Biochemist: An exposed phenylalanine stands out on a loop of our target, the Ig-like domain of human SPEG neighbor protein. The binder is a two-helix miniprotein.

Target: PRVLEPLKDVVLIEGSAAKLTCRISAFPDPFIRWSKDGKELRDGPKYRYVFEDPDVVALVVRDGELADLGQYSINVTNPFGQCSDSARIL

Starting binder: LEELVRQYQRTLRENLGQMRRFLVALERELAEAEAAGASEARIERLRAEVREDEQAIQRYQRNAYRRYLRRLREALAQ

The two are predicted to dock like this:
């Protein structure tokens, strides 16, 4: 897997959604895992995975609050390897 | 080629599983808000978020085969 367009830092607007977006090239199709500050995201109402064509992968963080600030990482894995990228919500 | 199909199906299942776990958590929050008699505005916001999650899942699933074929074609062109 390879990151074609990297994640960019985003600014959090309290009460609004924040979206971290990147473009990934991988075949076979990759497993996607997001983490915050080195920990896998908790199941809960805070997050939504987004997959858009072509090869766009994004994480939506709902209802922005101060606790949502931090470093977010995507890990992209398939049988031939893995790649990752990080950005901050500020 | 049979192994590629299995990997495609496993990946689809795993990504959809995470998306569905987020949806279930959101649906639980909606149900709790309804039971607690939360404001109509809060309930409508939660319902809208549930619809967004459902649409994201449907789009990912609906486009899965086309995405797989496109990526396969790109890989063979290397």
């Amino acid at each position: 897997p390879r990151v074609l367009e990297p994640l960019k830092d985003v600014v959090l607007i309290e009460g609004s959604a924040a979206k971290l977006t990147c473009r990934i090239s991988a075949f076979p199709d990759p497993f996607i895992r997001w983490s915050k500050d080195g920990k896998e995201l908790r199941d809960g109402p805070k997050y939504r995975y987004v997959f858009e064509d072509p090869d766009v992968v994004a994480l939506v963080v709902r209802d922005g609050e101060l606790a949502d600030l931090g470093q977010y990482s995507i890990n992209v894995t398939n049988p031939f390897g893995q790649c990752s990228d990080s950005a901050r919500i500020l | 080629l049979e192994e590629l199909v299995r990997q495609y199906q496993r990946t689809l299942r795993e990504n959809l599983g995470q998306m569905r776990r987020f949806l279930v958590a959101l649906e639980r929050e909606l149900a709790e808000a309804e039971a607690a008699g939360a404001s109509e505005a809060r309930i409508e916001r939660l319902r809208a978020e549930v619809r967004e999650d459902e649409q994201a899942i449907q789009r990912y699933q609906r486009n899965a085969y086309r995405r797989y074929l496109r990526r396969l074609r790109e890989a063979l062109a290397q």

Structural biologist: That is target Phe27, which the binder's second helix covers while its first runs past target Phe31 and Phe51. All structures and binding effects here are computed, with no experimental test.

Biochemist: Is the binder candidate p.Leu4Ile + p.Asp53Gln a gain or a loss?

Structural biologist: A predicted gain, making it the running best. Ile4 rests on target Phe27 and Pro28, where leucine only grazed Pro28. Binder Gln53 trades salt bridges with target Arg48 and Arg62 for a hydrogen bond to Arg48. Either mutation could be responsible.

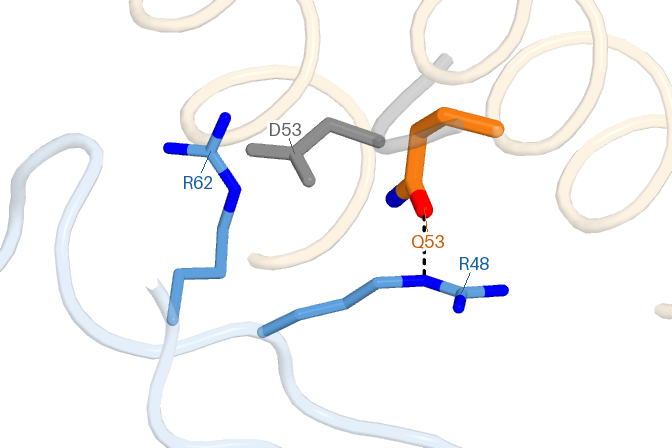
Binder p.Asp53Gln by target Arg48 and Arg62, with the old side chain gray, the new orange and target residues blue. The close-ups each come from a single predicted structure, whose polar contacts are dashed; the description keeps to bonds found in a majority of the models.

Biochemist: Consider p.Gln7Phe. Does it raise, lower or preserve binding?

Structural biologist: Preserves it, by prediction, so it is not kept. The ring adds contact with target Phe31 and Asn78 but forfeits a hydrogen bond to the Asp29 backbone, perhaps an even trade.

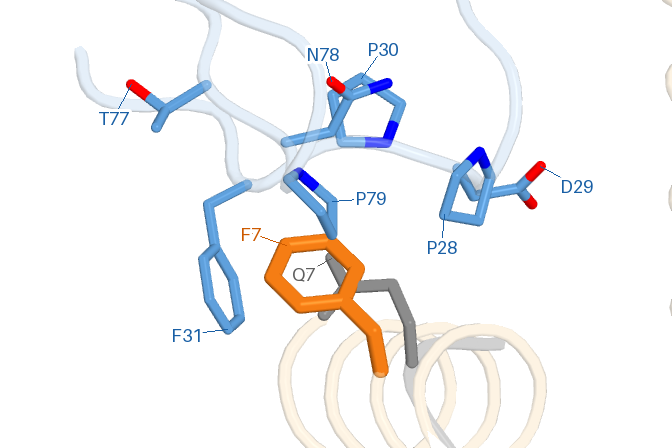
p.Gln7Phe near target Pro28, Phe31, Asn78 and Pro79.

Biochemist: After p.Arg67Glu + p.Arg71Gln, does the binder attach better?

Structural biologist: No, less well in the model. Salt bridges to target Asp53, Asp29 and Asp55 disappear, as does position 71's contact with Phe27. This acidic patch probably favors positive partners.

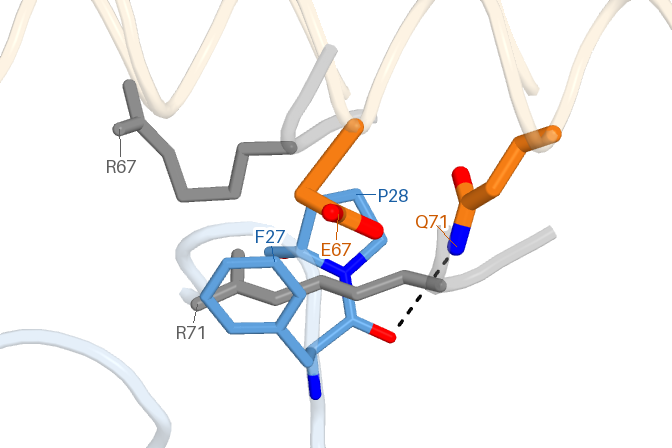
p.Arg71Gln and p.Arg67Glu near target Phe27 and Pro28, with the old binder overlaid on the new pose.

Biochemist: Gain or loss for p.Gln18Glu + p.Tyr60Met + p.Ala75Ser?

Structural biologist: A large predicted loss. The original residues touch target Tyr49, Phe51 and Phe27, respectively. The variant cannot be placed reliably, so contacts cannot identify the cause.

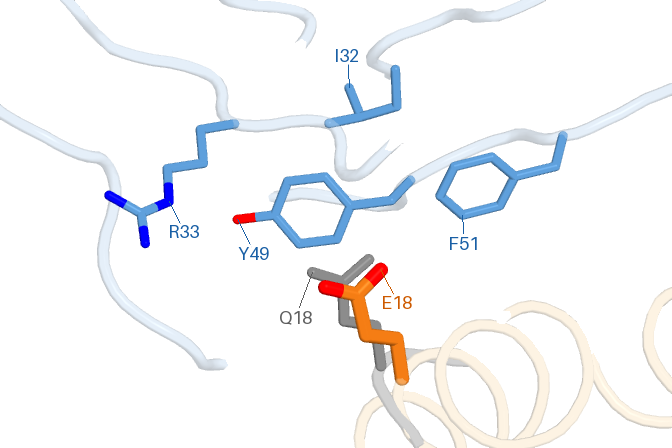
p.Gln18Glu near target Tyr49 and Phe51.

Biochemist: What does p.Asn15His do to binding?

Structural biologist: Preserves it, as modeled. Both side chains lie against target Phe51, and the running best stands.

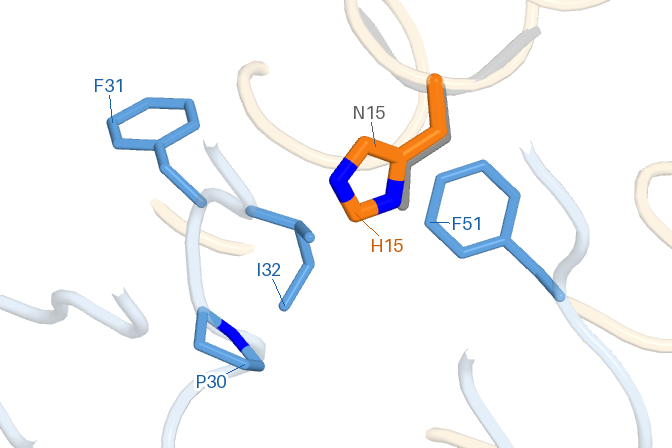
p.Asn15His near target Phe31 and Phe51.

Biochemist: Does p.Thr11Asp attach better?

Structural biologist: No, far less well, by prediction. Threonine hydrogen-bonds to the backbone of target Asp29, while aspartate only leans on Phe31. Ordinarily charged, it cannot donate a hydrogen bond and may also repel Asp29.

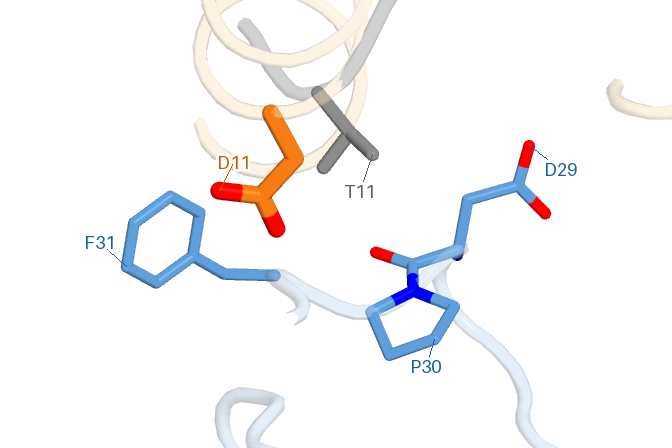
p.Thr11Asp beside target Asp29, Pro30 and Phe31.

Biochemist: How about p.Glu52Ser + p.Leu72Ile?

Structural biologist: A computed loss. Ser52 gives up a salt bridge with target Arg48, and Ile72 loses leucine's hold on target Phe27. Either could matter.

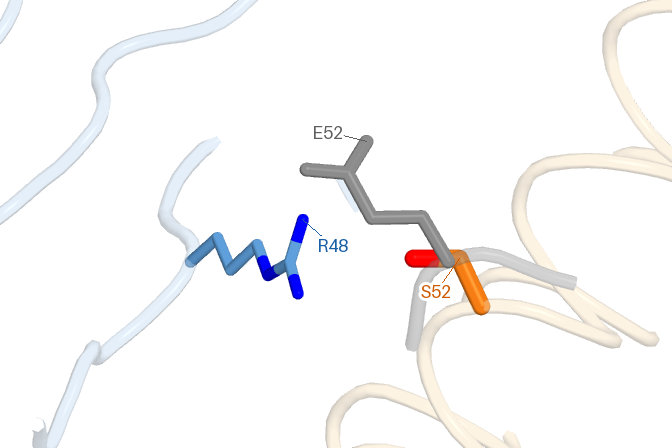
p.Glu52Ser beside target Arg48.

Biochemist: Consider p.Val5Tyr + p.Thr11Asn. Is binding raised or lowered?

Structural biologist: Raised, in the model, and both join the running best. Asn11 still touches target Asp29 but hydrogen-bonds to the Pro30 backbone instead. Its amide, unlike aspartate, is a neutral donor, which may suit this loop. Position 5 makes no lasting contact either way, though its contribution is not excluded.

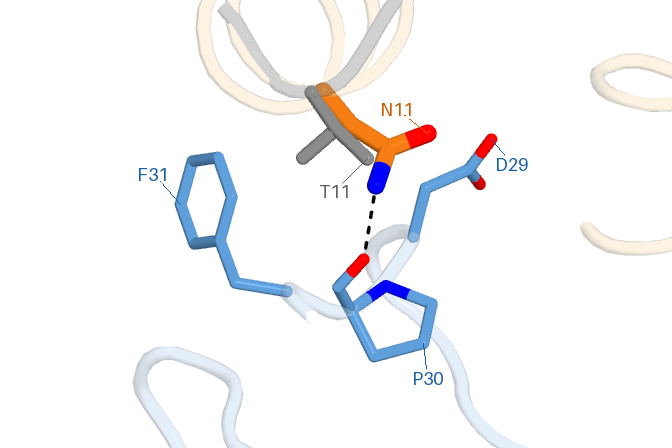
p.Thr11Asn beside target Asp29, Pro30 and Phe31.

Biochemist: Is attachment better with p.Glu14Lys + p.Leu72Ile?

Structural biologist: No, it is predicted to weaken. Lys14 lies on target Phe31 as glutamate did, while Ile72 again loses target Phe27. That repetition casts suspicion on isoleucine, which branches closer to the backbone than leucine.

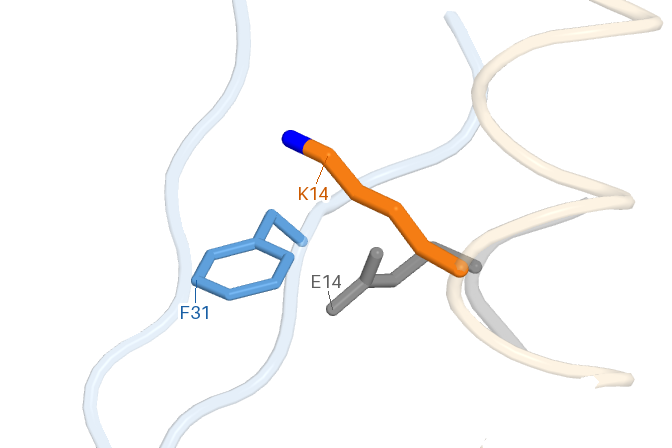
p.Glu14Lys against target Phe31.

Biochemist: Is p.Glu14Lys + p.Tyr65Arg + p.Arg71Lys a gain or a loss?

Structural biologist: A modeled gain, and all three carry forward. Lys71 keeps arginine's contact with target Phe27 and its salt bridges to Asp29 and Asp55, adding a hydrogen bond to the Ala26 backbone. That may help, though no mutation is isolated. Lys14 stays on target Phe31, and position 65 remains without steady contact.

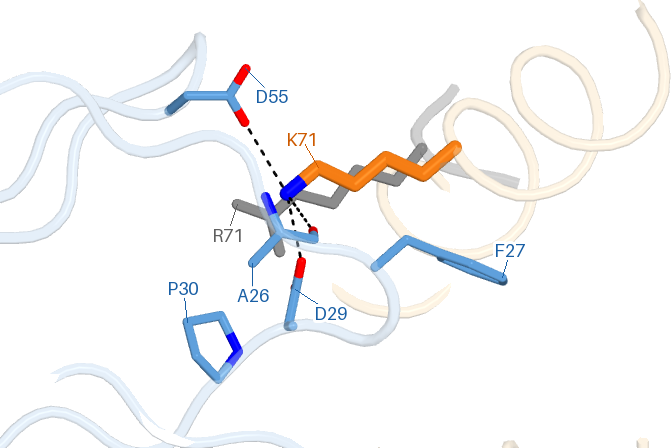
p.Arg71Lys among target Ala26, Phe27, Asp29 and Asp55.

Biochemist: What happens to binding with p.Tyr60Ile + p.Arg70Lys + p.Lys71Ile?

Structural biologist: The prediction falls sharply. Ile71 still meets target Phe27 but cannot form lysine's salt bridges or hydrogen bond. Ile60 scarcely reaches target Phe51, and position 70 loses a faint contact with Asp55. The lost charge at 71 is a plausible contributor.

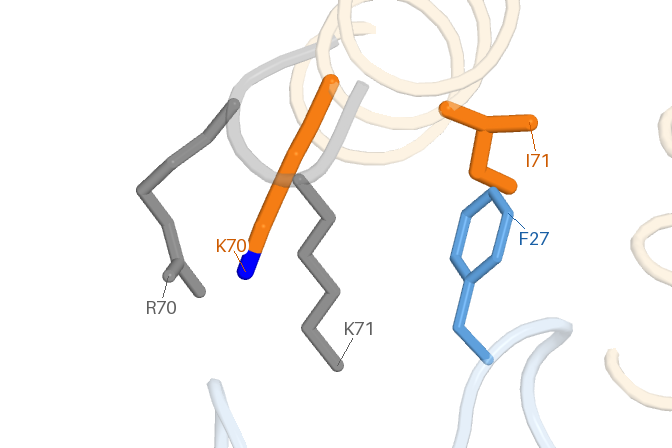
p.Lys71Ile and p.Arg70Lys near target Phe27, with the old binder overlaid on the new pose.

Biochemist: Does the binder hold better after p.Ile4Trp + p.Leu72Val?

Structural biologist: No, less well, as computed. Trp4 adds target Phe27 to isoleucine's contacts with Pro28 and Phe80, but Val72 only brushes Phe27. Position 72 may need leucine's reach.

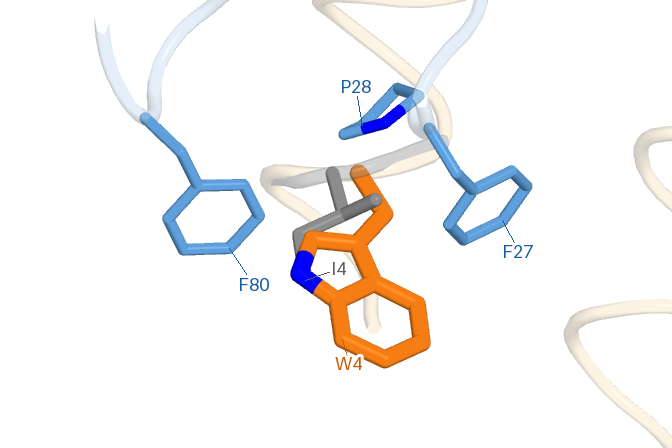
p.Ile4Trp by target Phe27, Pro28 and Phe80.

Biochemist: Gain or loss for p.Asn63Gln?

Structural biologist: A predicted gain, giving a new running best. Both amides merely skim target Asp53, so the contacts do not explain it.

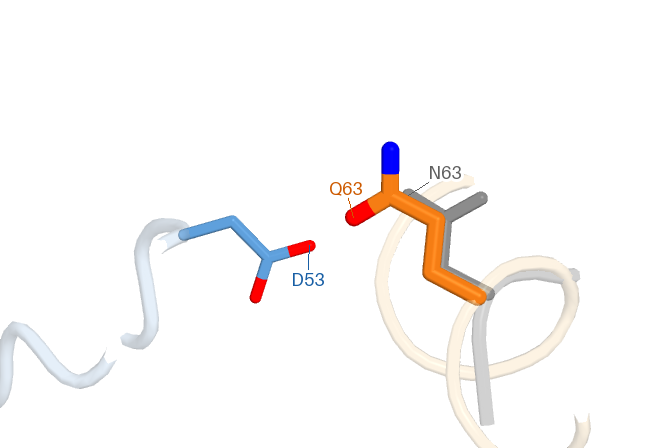
p.Asn63Gln near target Asp53.

Biochemist: Consider p.Glu29Gln. Does binding rise, fall or hold?

Structural biologist: It holds in the model, and glutamate stays. A salt bridge to target Arg62 becomes a hydrogen bond, while the like-charge encounter with target Asp63 ends. The effects may cancel.

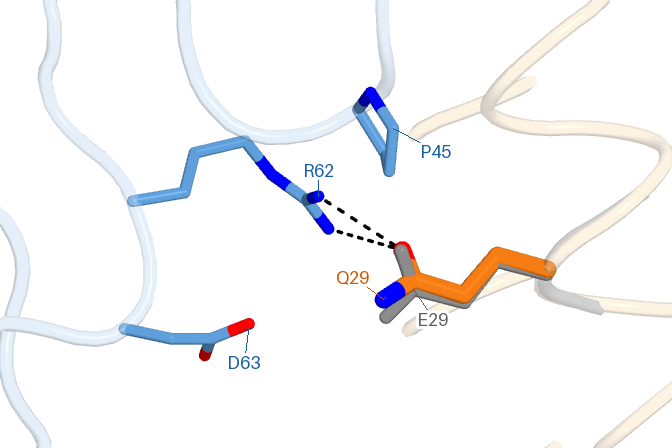
p.Glu29Gln near target Arg62 and Asp63.

Biochemist: Does p.Gln7Pro + p.Tyr60Gln improve attachment?

Structural biologist: No, it is predicted to be about as before, and neither is kept. Pro7 still touches target Pro79, and Gln60 still touches Phe51, so an aromatic ring at 60 seems dispensable.

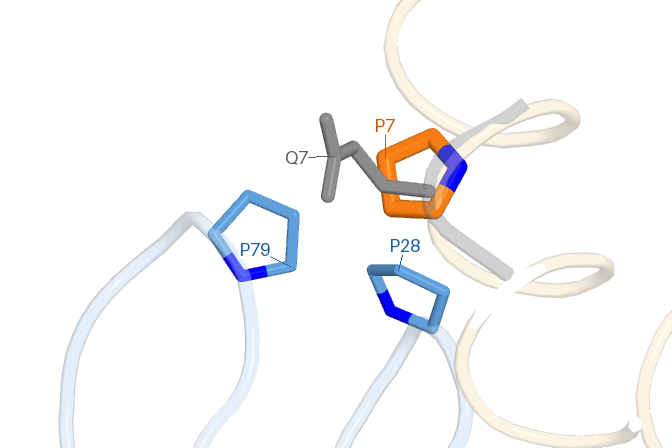
p.Gln7Pro near target Pro28 and Pro79.

Biochemist: Where does p.Tyr8Lys + p.Gln18Met + p.Ala25Val come out?

Structural biologist: As a large computed loss. Lys8 has little of tyrosine's contact with target Pro28, while Met18 reaches Phe51 as well as Tyr49. Val25 meets target Gly44 and Pro45 as alanine did, possibly crowding them, but the cause is unresolved.

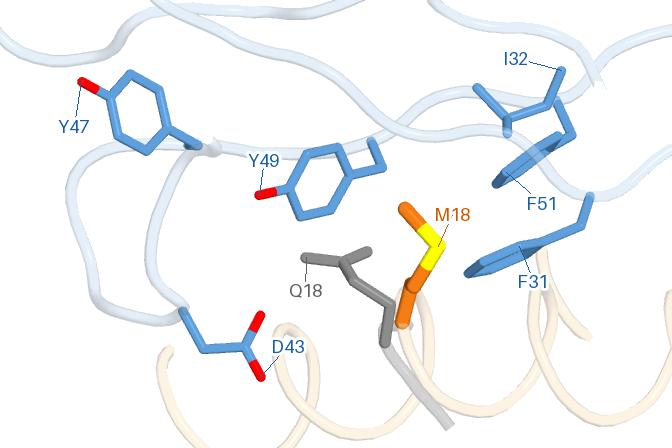
p.Gln18Met near target Tyr49 and Phe51.

Biochemist: Does p.Glu29Ala raise, lower or preserve binding?

Structural biologist: Preserves it, by prediction, leaving the running best unchanged. Alanine drops both the attraction to target Arg62 and the repulsion from Asp63, again suggesting little net benefit from glutamate.

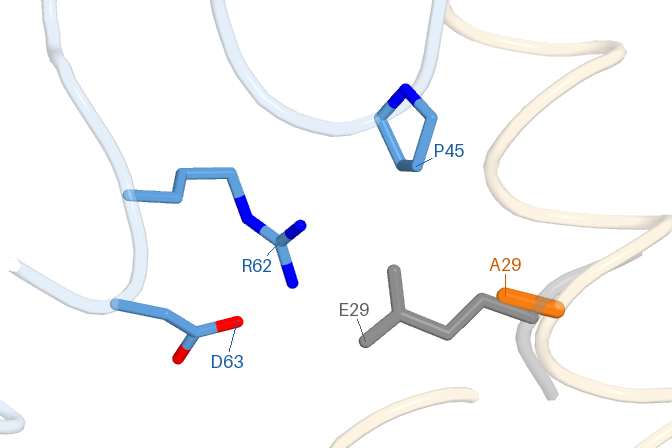
p.Glu29Ala near target Arg62 and Asp63.

Biochemist: Does the binder attach better with p.Tyr8Phe?

Structural biologist: Yes, in the model, and it becomes the running best. Without its hydroxyl, the ring moves from target Pro28 to Asp29. Binder Gln63 settles against target Asp53, while binder Lys71 loses its bridge to Asp29. Those last two shifts also accompany neutral candidates, so the ring's fit is the likelier explanation.

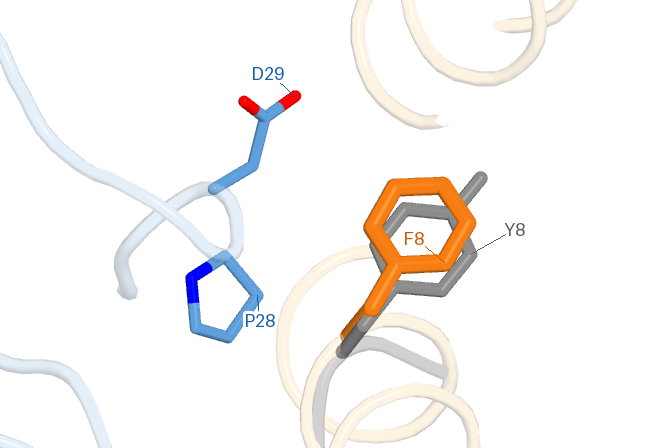
p.Tyr8Phe beside target Pro28 and Asp29.

Biochemist: Is p.Ala25Leu + p.Tyr60Phe + p.Leu72Phe a gain or a loss?

Structural biologist: A large predicted loss. Leu25 still meets target Gly44 and Pro45, Phe60 meets Phe51, and Phe72 meets Phe27. Binder Asn15, however, loses its hydrogen bond to the target Ile32 backbone. Added bulk may displace the helices, though no mutation can be singled out.

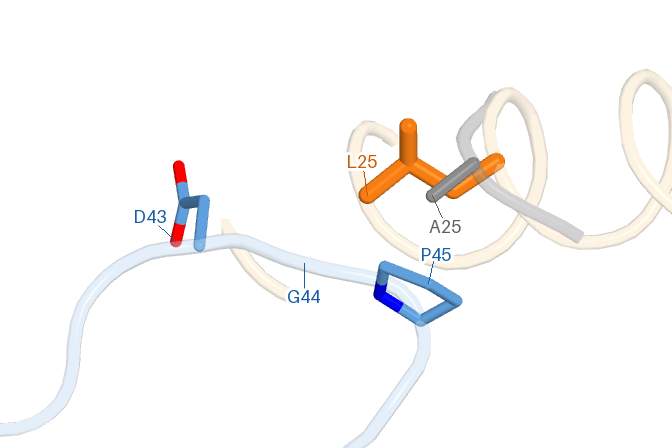
p.Ala25Leu by target Asp43, Gly44 and Pro45.

Biochemist: Which design is best overall?

Structural biologist: The candidate that adds p.Tyr8Phe, which is predicted to bind far better than the start, with a confidently modeled interface. It carries p.Leu4Ile + p.Val5Tyr + p.Tyr8Phe + p.Thr11Asn + p.Glu14Lys + p.Asp53Gln + p.Asn63Gln + p.Tyr65Arg + p.Arg71Lys.

Final binder: LEEIYRQFQRNLRKNLGQMRRFLVALERELAEAEAAGASEARIERLRAEVREQEQAIQRYQRQARRRYLRKLREALAQ

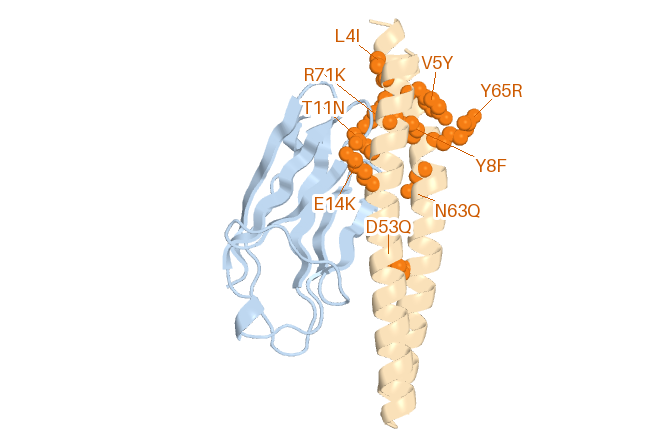
The final complex, with the target pale blue, the binder pale orange and side chains that differ from the start as orange spheres.

Biochemist: What does this target want from a binder?

Structural biologist: The predictions favor nonpolar cover for target Phe27, from binder Ile4, Tyr68 and Leu72, with Phe8 nearby against target Asp29. They favor neutral hydrogen-bonding side chains at binder 11 and 15, where asparagines engage the target backbone at Asp29, Pro30 and Ile32. Positive residues at binder 67 and 71 suit target Asp29, Asp53 and Asp55. Farther along, binder Met19 and Tyr60 cover target Phe51, and binder Phe22 lies against target Pro45 and Tyr47. Binder positions 7 and 29 appear tolerant.

The clearest thing to avoid is aspartate at binder 11. On the evidence of combined mutations only, the predictions also disfavor removing the positive charges at 67 and 71, replacing Leu72, or enlarging Ala25 where it meets target Gly44 and Pro45.